Engineer: The target is probable chorismate pyruvate-lyase.

Target sequence: MTRAVREAARRWQRAPGSLTQRLFAWGGEVRVQRLVQAVQPLLPGEAADLGVAPGTRCLVREVVLRVGDAPVVWARSVAPASSLQGPWKALAGLGQRPLAALLFVDPRVSRTPLAAHWHGRGSVWHHRADEAWRAAAGQPWPANVVAARSSVFTRGGVPLRVFEAFVPGISGPLMR

Starting minibinder: MTFDEQLRELREGELRIRTPAGEIRVRPKGEDLPAKIRPSPNFTPEDLLDILQFLIILFFFASN

The two are predicted to dock like this:
């Protein structure tokens, strides 16, 4: 990761409230649009993050989040398929941020620190972002770099990896 | 409210969560998960990102 790419991503993360401004302009409306829900092969790095063997069957869900009518986030969530057969008796959020803890009330959930990602053209991750954005927005990912964050939530030993890619100019804080 | 209770309320028609950052209302509509955020005066971009992440996770478990 070059210094110039890292600095550009930080500028995108610090862009003054453009996502929040869009939210206010559209009356607080957010929509989660489903793109993928299937057992599929994992992408590079996912198996290691989940702590599973390569080739482990995993449920993959991909969505695009819209603020008003604008798509702003491509998210990919993966979990081992076998772990989804157990009971979902209790899930409490325990993040490193106070709001996340308030949204999830279950002391048995942990989350890894947010990891930052910058995927250039030619990478598998950029190709998948292009596919997702074409499906949701009619065009490929609108930048040469996919700026993203990920973390792994664990509930009773069951991992869920969440990856979020932000359209340029509205990247969230990755440094907290 | 536990996450399992949140999923149940969503499946029954509407989930409503009040937090210091504001109120979140979620109503499923077909295969989409529309949500409405009524932010508090102290709402930050980081609060929005936390809410978006919550919606991603909620959708993951609310979908069959």
């Amino acid at each position: 990761m070059t210094r110039a790419v890292r600095e550009a991503a930080r500028r995108w993360q610090r862009a003054p409230g453009s996502l929040t401004q869009r939210l206010f302009a559209w009356g607080g409306e957010v929509r989660v649009q489903r793109l993928v829900q299937a057992v599929q092969p994992l992408l590079p790095g996912e198996a290691a993050d989940l702590g599973v063997a390569p080739g482990t069957r995993c449920l993959v869900r991909e969505v695009v989040l819209r603020v008003g009518d604008a798509p702003v986030v491509w998210a990919r969530s993966v979990a081992p398929a076998s772990s989804l057969q157990g009971p979902w008796k209790a899930l409490a959020g325990l993040g490193q941020r106070p709001l996340a803890a308030l949204l999830f009330v279950d002391p048995r959930v942990s989350r890894t620190p947010l990891a930052a990602h910058w995927h250039g053209r030619g990478s598998v991750w950029h190709h998948r972002a292009d596919e997702a954005w074409r499906a949701a927005a009619g065009q490929p990912w609108p930048a040469n770099v996919v700026a993203a964050r990920s973390s792994v939530f664990t509930r009773g030993g069951v991992p869920l990896r969440v990856f979020e890619a932000f359209v340029p100019g509205i990247s969230g804080p990755l440094m907290r | 409210m536990t996450f399992d209770e949140q999923l149940r309320e969503l499946r029954e028609g509407e989930l409503r969560i009040r937090t210091p950052a504001g109120e979140i209302r979620v109503r499923p509509k077909g295969e989409d998960l529309p949500a409405k955020i009524r932010p508090s005066p102290n709402f930050t971009p980081e609060d929005l990102l936390d809410i978006l992440q919550f919606l991603i996770i909620l959708f993951f478990f609310a979908s069959n």

Analyst: All structures and binding outcomes here are predictions, with no affinity measurements behind them.

Engineer: What happens in the first trial, with D32S, F43K, Q53E and F60Y in the binder?

Analyst: Predicted affinity falls sharply, and no reliable pose emerges. Originally, D32 forms a salt bridge with target R31, F43 rests on target T20 and L23, and F60 fills a largely nonpolar site. Q53 hydrogen-bonds to target E164, which a glutamate might repel. Any of the four could be responsible.

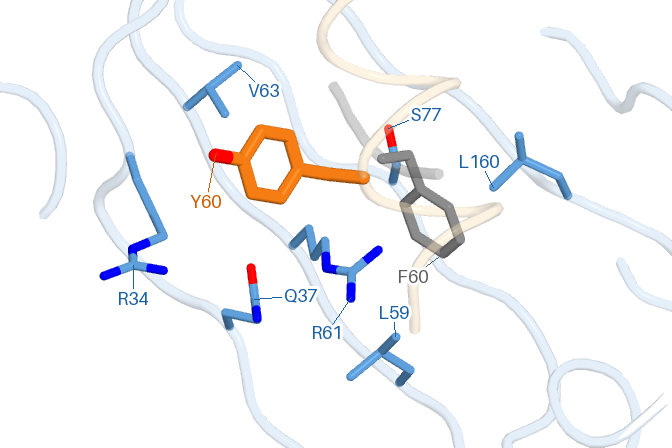
F60Y laid onto the parent's pose near target L59, R61 and L160, with the old side chain gray, the new one orange and target residues blue. Throughout, dashed lines are the polar contacts of just the one model drawn; some don't hold up in repeat predictions, and the text doesn't count them.

Engineer: How about A21K, I37N, F61D and N64W?

Analyst: This variant comes out far behind in the prediction, without a dependable pose. Binder I37 normally touches target L23, and F61 touches target W88 and L160. Making both polar plausibly undermines that packing, though neither substitution is isolated.

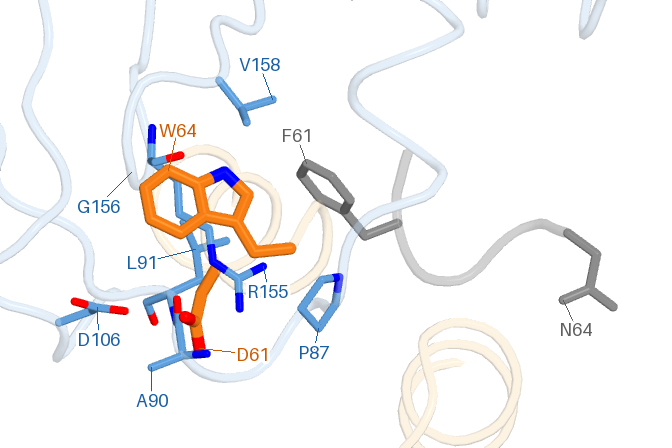
F61D and N64W laid onto the parent's pose, with target P87, A90, L91 and R155.

Engineer: And L48F, L49I and N64Q?

Analyst: Predicted affinity is lower. In the binder's second helix, F48 keeps target L19 and L23 and adds V67. I49 retains target F166 but trades G172 and P173 for I170 and L174, and loses a backbone hydrogen bond with R149. Q64 stays peripheral. The contacts single out no cause.

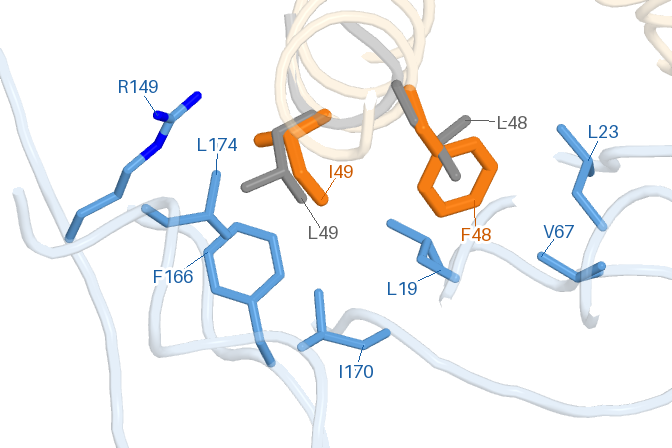
L49I and L48F among target L19, L23, V67 and F166.

Engineer: What do D4F, E31I and L48Y do?

Analyst: They are predicted to diminish binding greatly, leaving the pose uncertain. E31I removes the charge that pairs with target R34, D4F alters a contact with target K89 and A90, and L48Y brings a hydroxyl to a leucine-lined patch. Their effects cannot be separated.

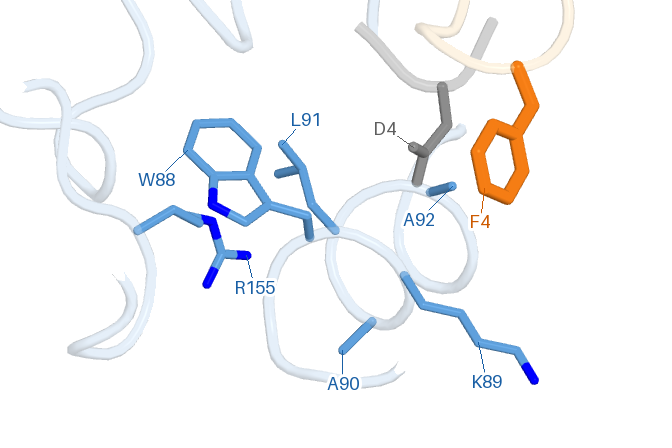
D4F beside target W88, K89, A90 and L91.

Engineer: What about E46W alone?

Analyst: Predicted affinity is about the same, so the parent sequence stays. Position 46, in the second helix, gives up its salt bridge with target R176, still lies against target R97 and gains a backbone hydrogen bond there. The salt bridge appears replaceable.

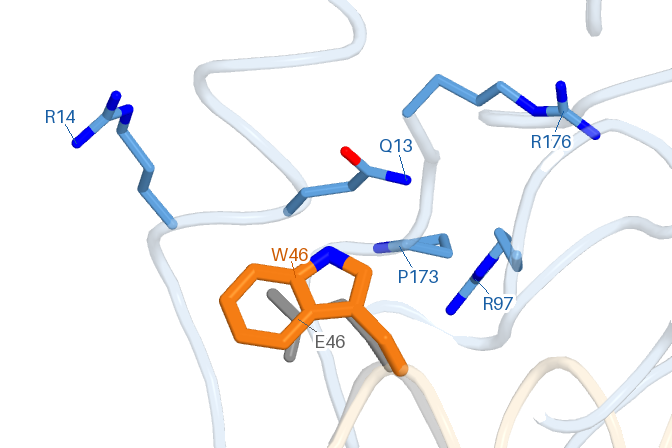
E46W near target R97, P173 and R176.

Engineer: How do Q6L, E46L, S63Q and N64H fare?

Analyst: Predicted affinity drops steeply, and the binder cannot be placed reliably. E46L removes the salt bridge with target R176, but so does the tolerated tryptophan. The other three positions have little or no target contact in the parent sequence, so the contacts leave this loss unexplained.

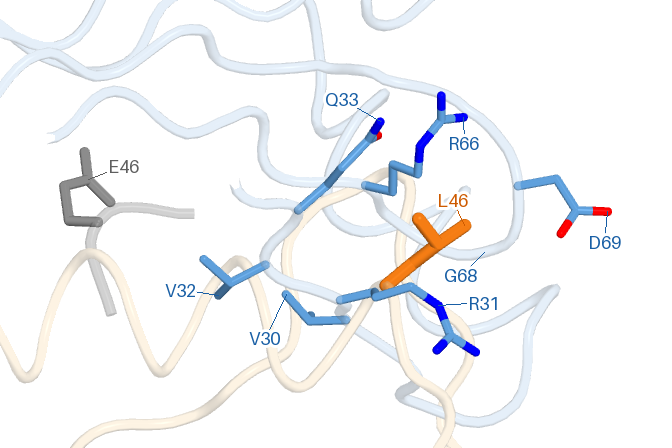
E46L laid onto the parent's pose, with target V30, R31, V32 and R66.

Engineer: What does F59S do?

Analyst: It is predicted to boost binding, and becomes part of the parent sequence. The phenylalanine, late in the second helix, lies against target V32, R34 and V63. Serine gives up that packing and hydrogen-bonds to target R61. A small polar group may suit this arginine-flanked spot better, even though some backbone hydrogen bonds disappear elsewhere.

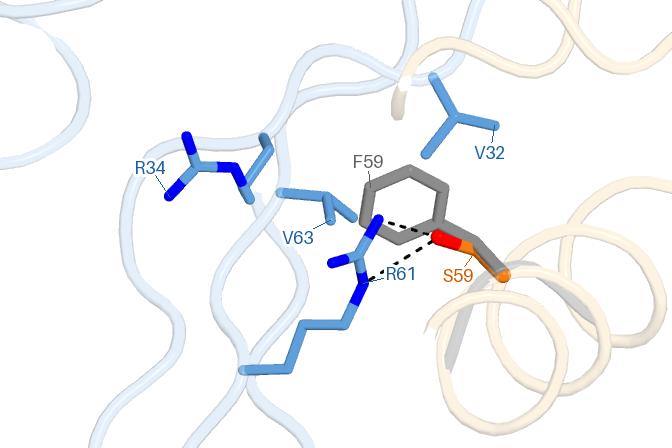
F59S with target V32, R34, R61 and V63.

Engineer: And I57V, in the same helix?

Analyst: Predicted affinity hardly moves, and isoleucine stays. The shorter valine keeps target F104 and F153 but no longer reaches L160 or V162. This hydrophobic site apparently tolerates one carbon fewer.

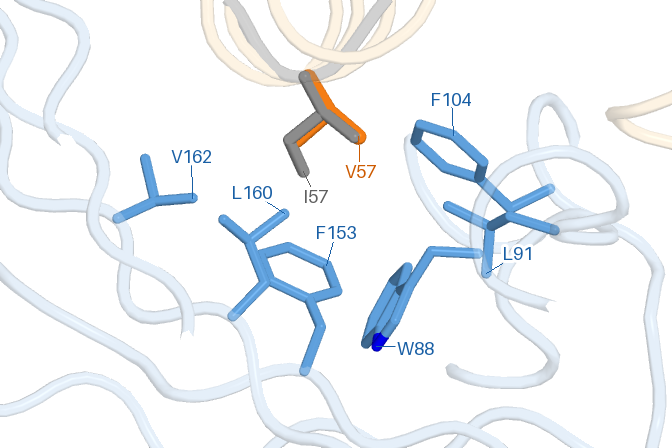
I57V among target F104, F153, L160 and V162.

Engineer: What about its neighbor, with I56F?

Analyst: Predicted affinity is much lower. Isoleucine sits against target L65, A75 and E164. The ring loses E164 and adds target R61, V63, R76, S77 and V162, while binder Q53 comes off target F153 and E31 stops packing against target R34. Touching more residues probably reflects crowding here, with the ring disturbing the surrounding fit.

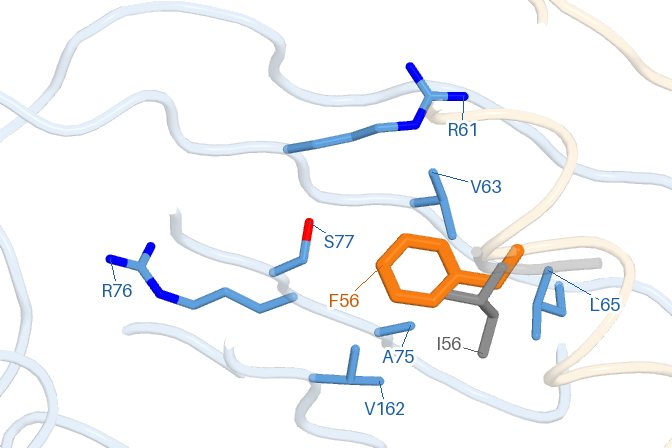
I56F among target V63, L65, A75, S77 and V162.

Engineer: How does the combination of I17V, E31L, D32P and F61N do?

Analyst: It lands far behind in the prediction, with no trustworthy pose. The substitutions remove the acids that pair with target R34 and R31, and the ring that meets target W88 and L160. They also shorten a side chain touching target L103. Proline could additionally disrupt the binder's third strand, so there are several suspects.

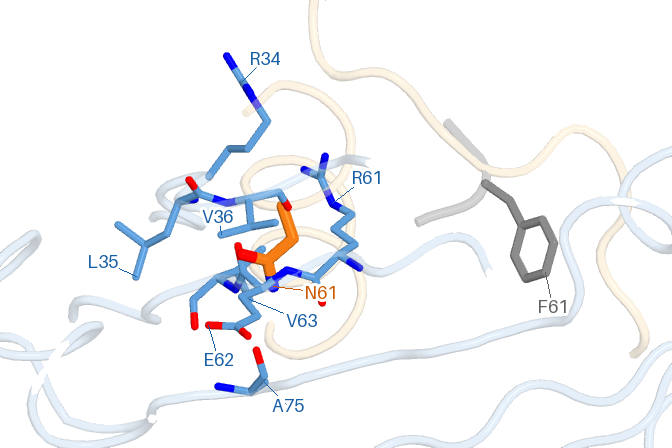
F61N laid onto the parent's pose, with target R34, R61 and V63.

Engineer: What comes of R38V, F54Y and F61Y?

Analyst: Predicted affinity rises greatly, and all three enter the parent sequence. Binder position 38 has no stable target contact before or after. Y54 keeps target L103 and F104, while Y61 keeps target L160 but loses W88. Elsewhere, binder D32 gains a hydrogen bond to the backbone of target R34, and binder L33 regains backbone pairing with target V32. Valine favors strands and might steady that pairing, but no single substitution can take the credit.

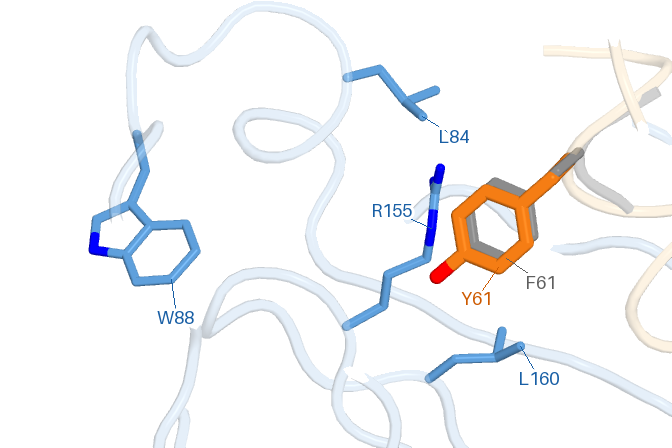
F61Y near target L84, W88, R155 and L160.

Engineer: And T19S, L49F and Q53T?

Analyst: Together they are predicted to diminish binding. S19 settles against target L99 and L102, and F49 spreads onto target L19, I170 and P173. T53 still hydrogen-bonds to target E164 but stops packing against it, and swaps its bond to target R111 for one to R149. Binder D32 also loses its salt bridge with target R31. Threonine may be too short at 53, though the cause is unresolved.

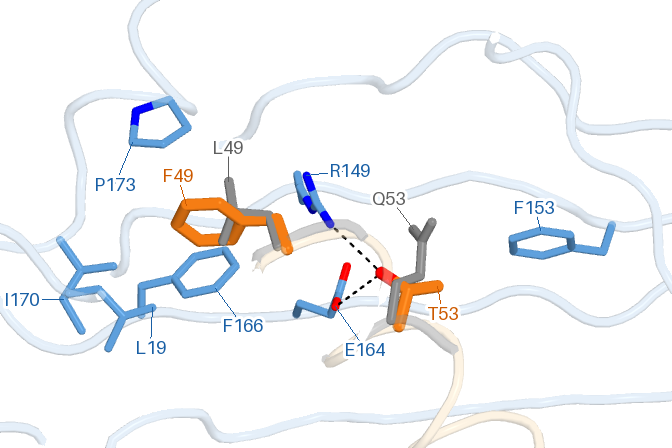
L49F and Q53T with target L19, R149, F153, E164 and F166.

Engineer: What about L49F with E31D, P34R and K36I?

Analyst: This set comes out ahead in the prediction, and all four join the parent sequence. Binder D31 preserves the salt bridge with target R34 and adds a hydrogen bond with target R61. In the third strand, positions 34 and 36 previously only graze the target. Now binder R34 forms a salt bridge with target E29, and I36 rests against that same glutamate. F49 trades target A15 and R149 for L19 and P173, keeping F166. The new charge pair may help, but since L49F also appears in the previous trial, its own effect is unclear.

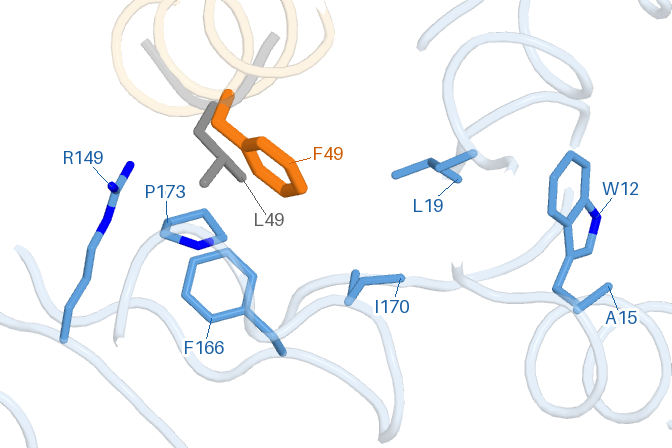
L49F among target A15, L19, F166 and P173.

Engineer: How do F49Q, L52F and Y54L perform?

Analyst: Predicted affinity falls. Q49 hydrogen-bonds to target R149 but abandons L19 and F166. F52 adds target L19 and V73 to V30 and L65, while L54 keeps target F104 and loses L103. Binder I57 also loses target F104 and V162. Poorer hydrophobic fit along the helix is a plausible reason.

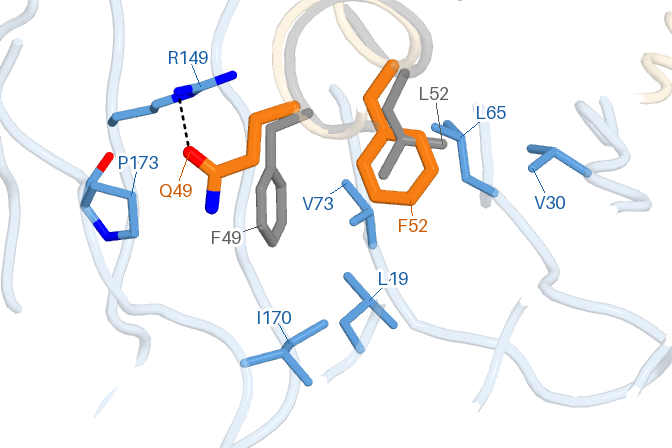
L52F and F49Q with target L19, V30, L65 and R149.

Engineer: And P20H, I36V and D50L?

Analyst: Predicted affinity is essentially unchanged, so none is kept. H20 shifts from target L102 to P98, and V36 only brushes target E29. L50 retains target L99 and A100 but cannot form aspartate's salt bridge with target R97. Binder R34 leaves target E29 for the like-charged R31. Either these salt bridges matter little or other changes offset their loss.

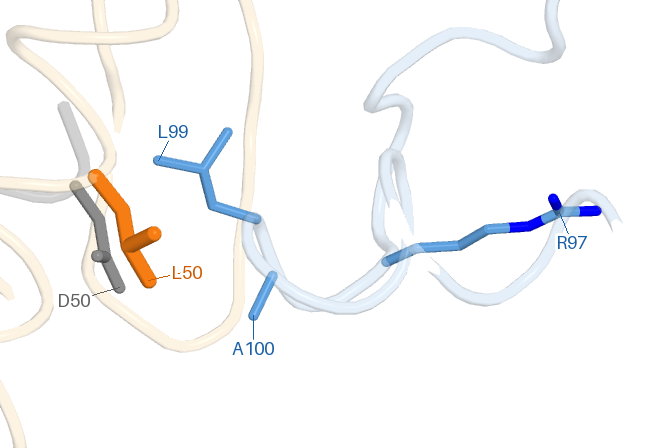
D50L beside target R97, L99 and A100.

Engineer: What does I37L do?

Analyst: It comes out level in the prediction, and the parent sequence stands. Leucine loses target L23 but keeps F24 and the backbone pairing with target G28. Either aliphatic side chain seems to serve in this strand position.

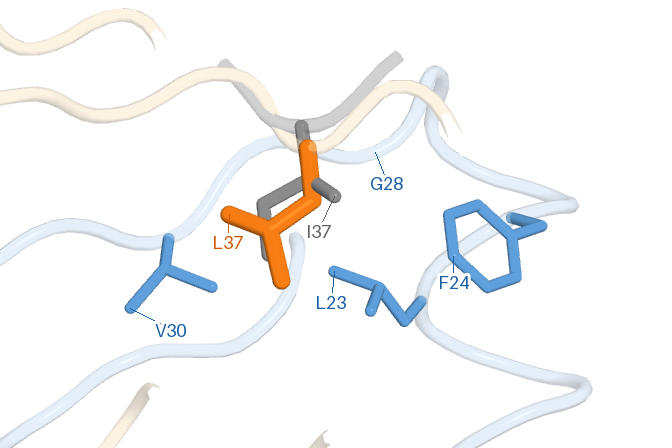
I37L with target L23, F24, G28 and V30.

Engineer: Which design is best overall?

Analyst: The one carrying E31D, P34R, K36I, R38V, L49F, F54Y, F59S and F61Y. Its predicted affinity is far higher than the starting design's, and its interface is modelled with confidence.

Final sequence: MTFDEQLRELREGELRIRTPAGEIRVRPKGDDLRAIIVPSPNFTPEDLFDILQYLIILSFYASN

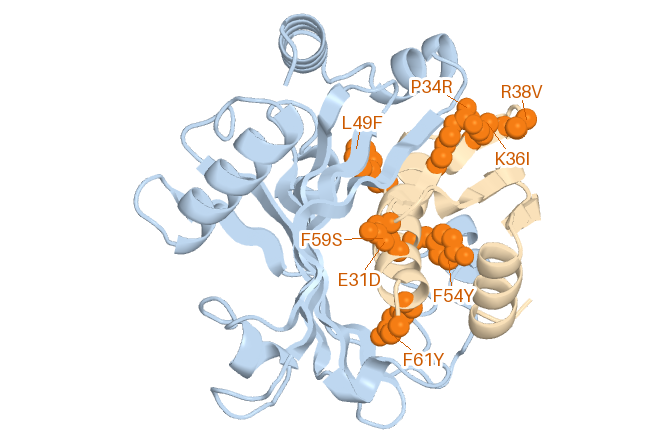
The final complex, with the target pale blue, the binder pale orange and side chains that differ from the start as orange spheres.

Engineer: What does this target want from a binder?

Analyst: The predictions favor a strand paired with the target's backbone, beside a largely hydrophobic helix. Binder positions 33, 35 and 37 pair with target V32, V30 and G28, with isoleucine or leucine at 37. Nearby, the best design places an acid at 31 against target R34 and a base at 34 near target E29, though that second pair may be dispensable.

Along the helix, they favor nonpolar side chains at 48, 49 and 52 against target L19, L23, V30, L65 and F166, and glutamine at 53 for target E164. Position 56 suits isoleucine, and 57 takes isoleucine or valine. Aromatic rings at 54, 60 and 61 cover target L103, F104, L59, W88 and L160, while 59 prefers serine, which bonds to target R61.

The clearest thing to avoid is phenylalanine at 56 or 59. Polar replacements at 37 or 43, aspartate or asparagine at 61, and loss of the acid at 31 also accompany large predicted losses, though only in combination with other substitutions.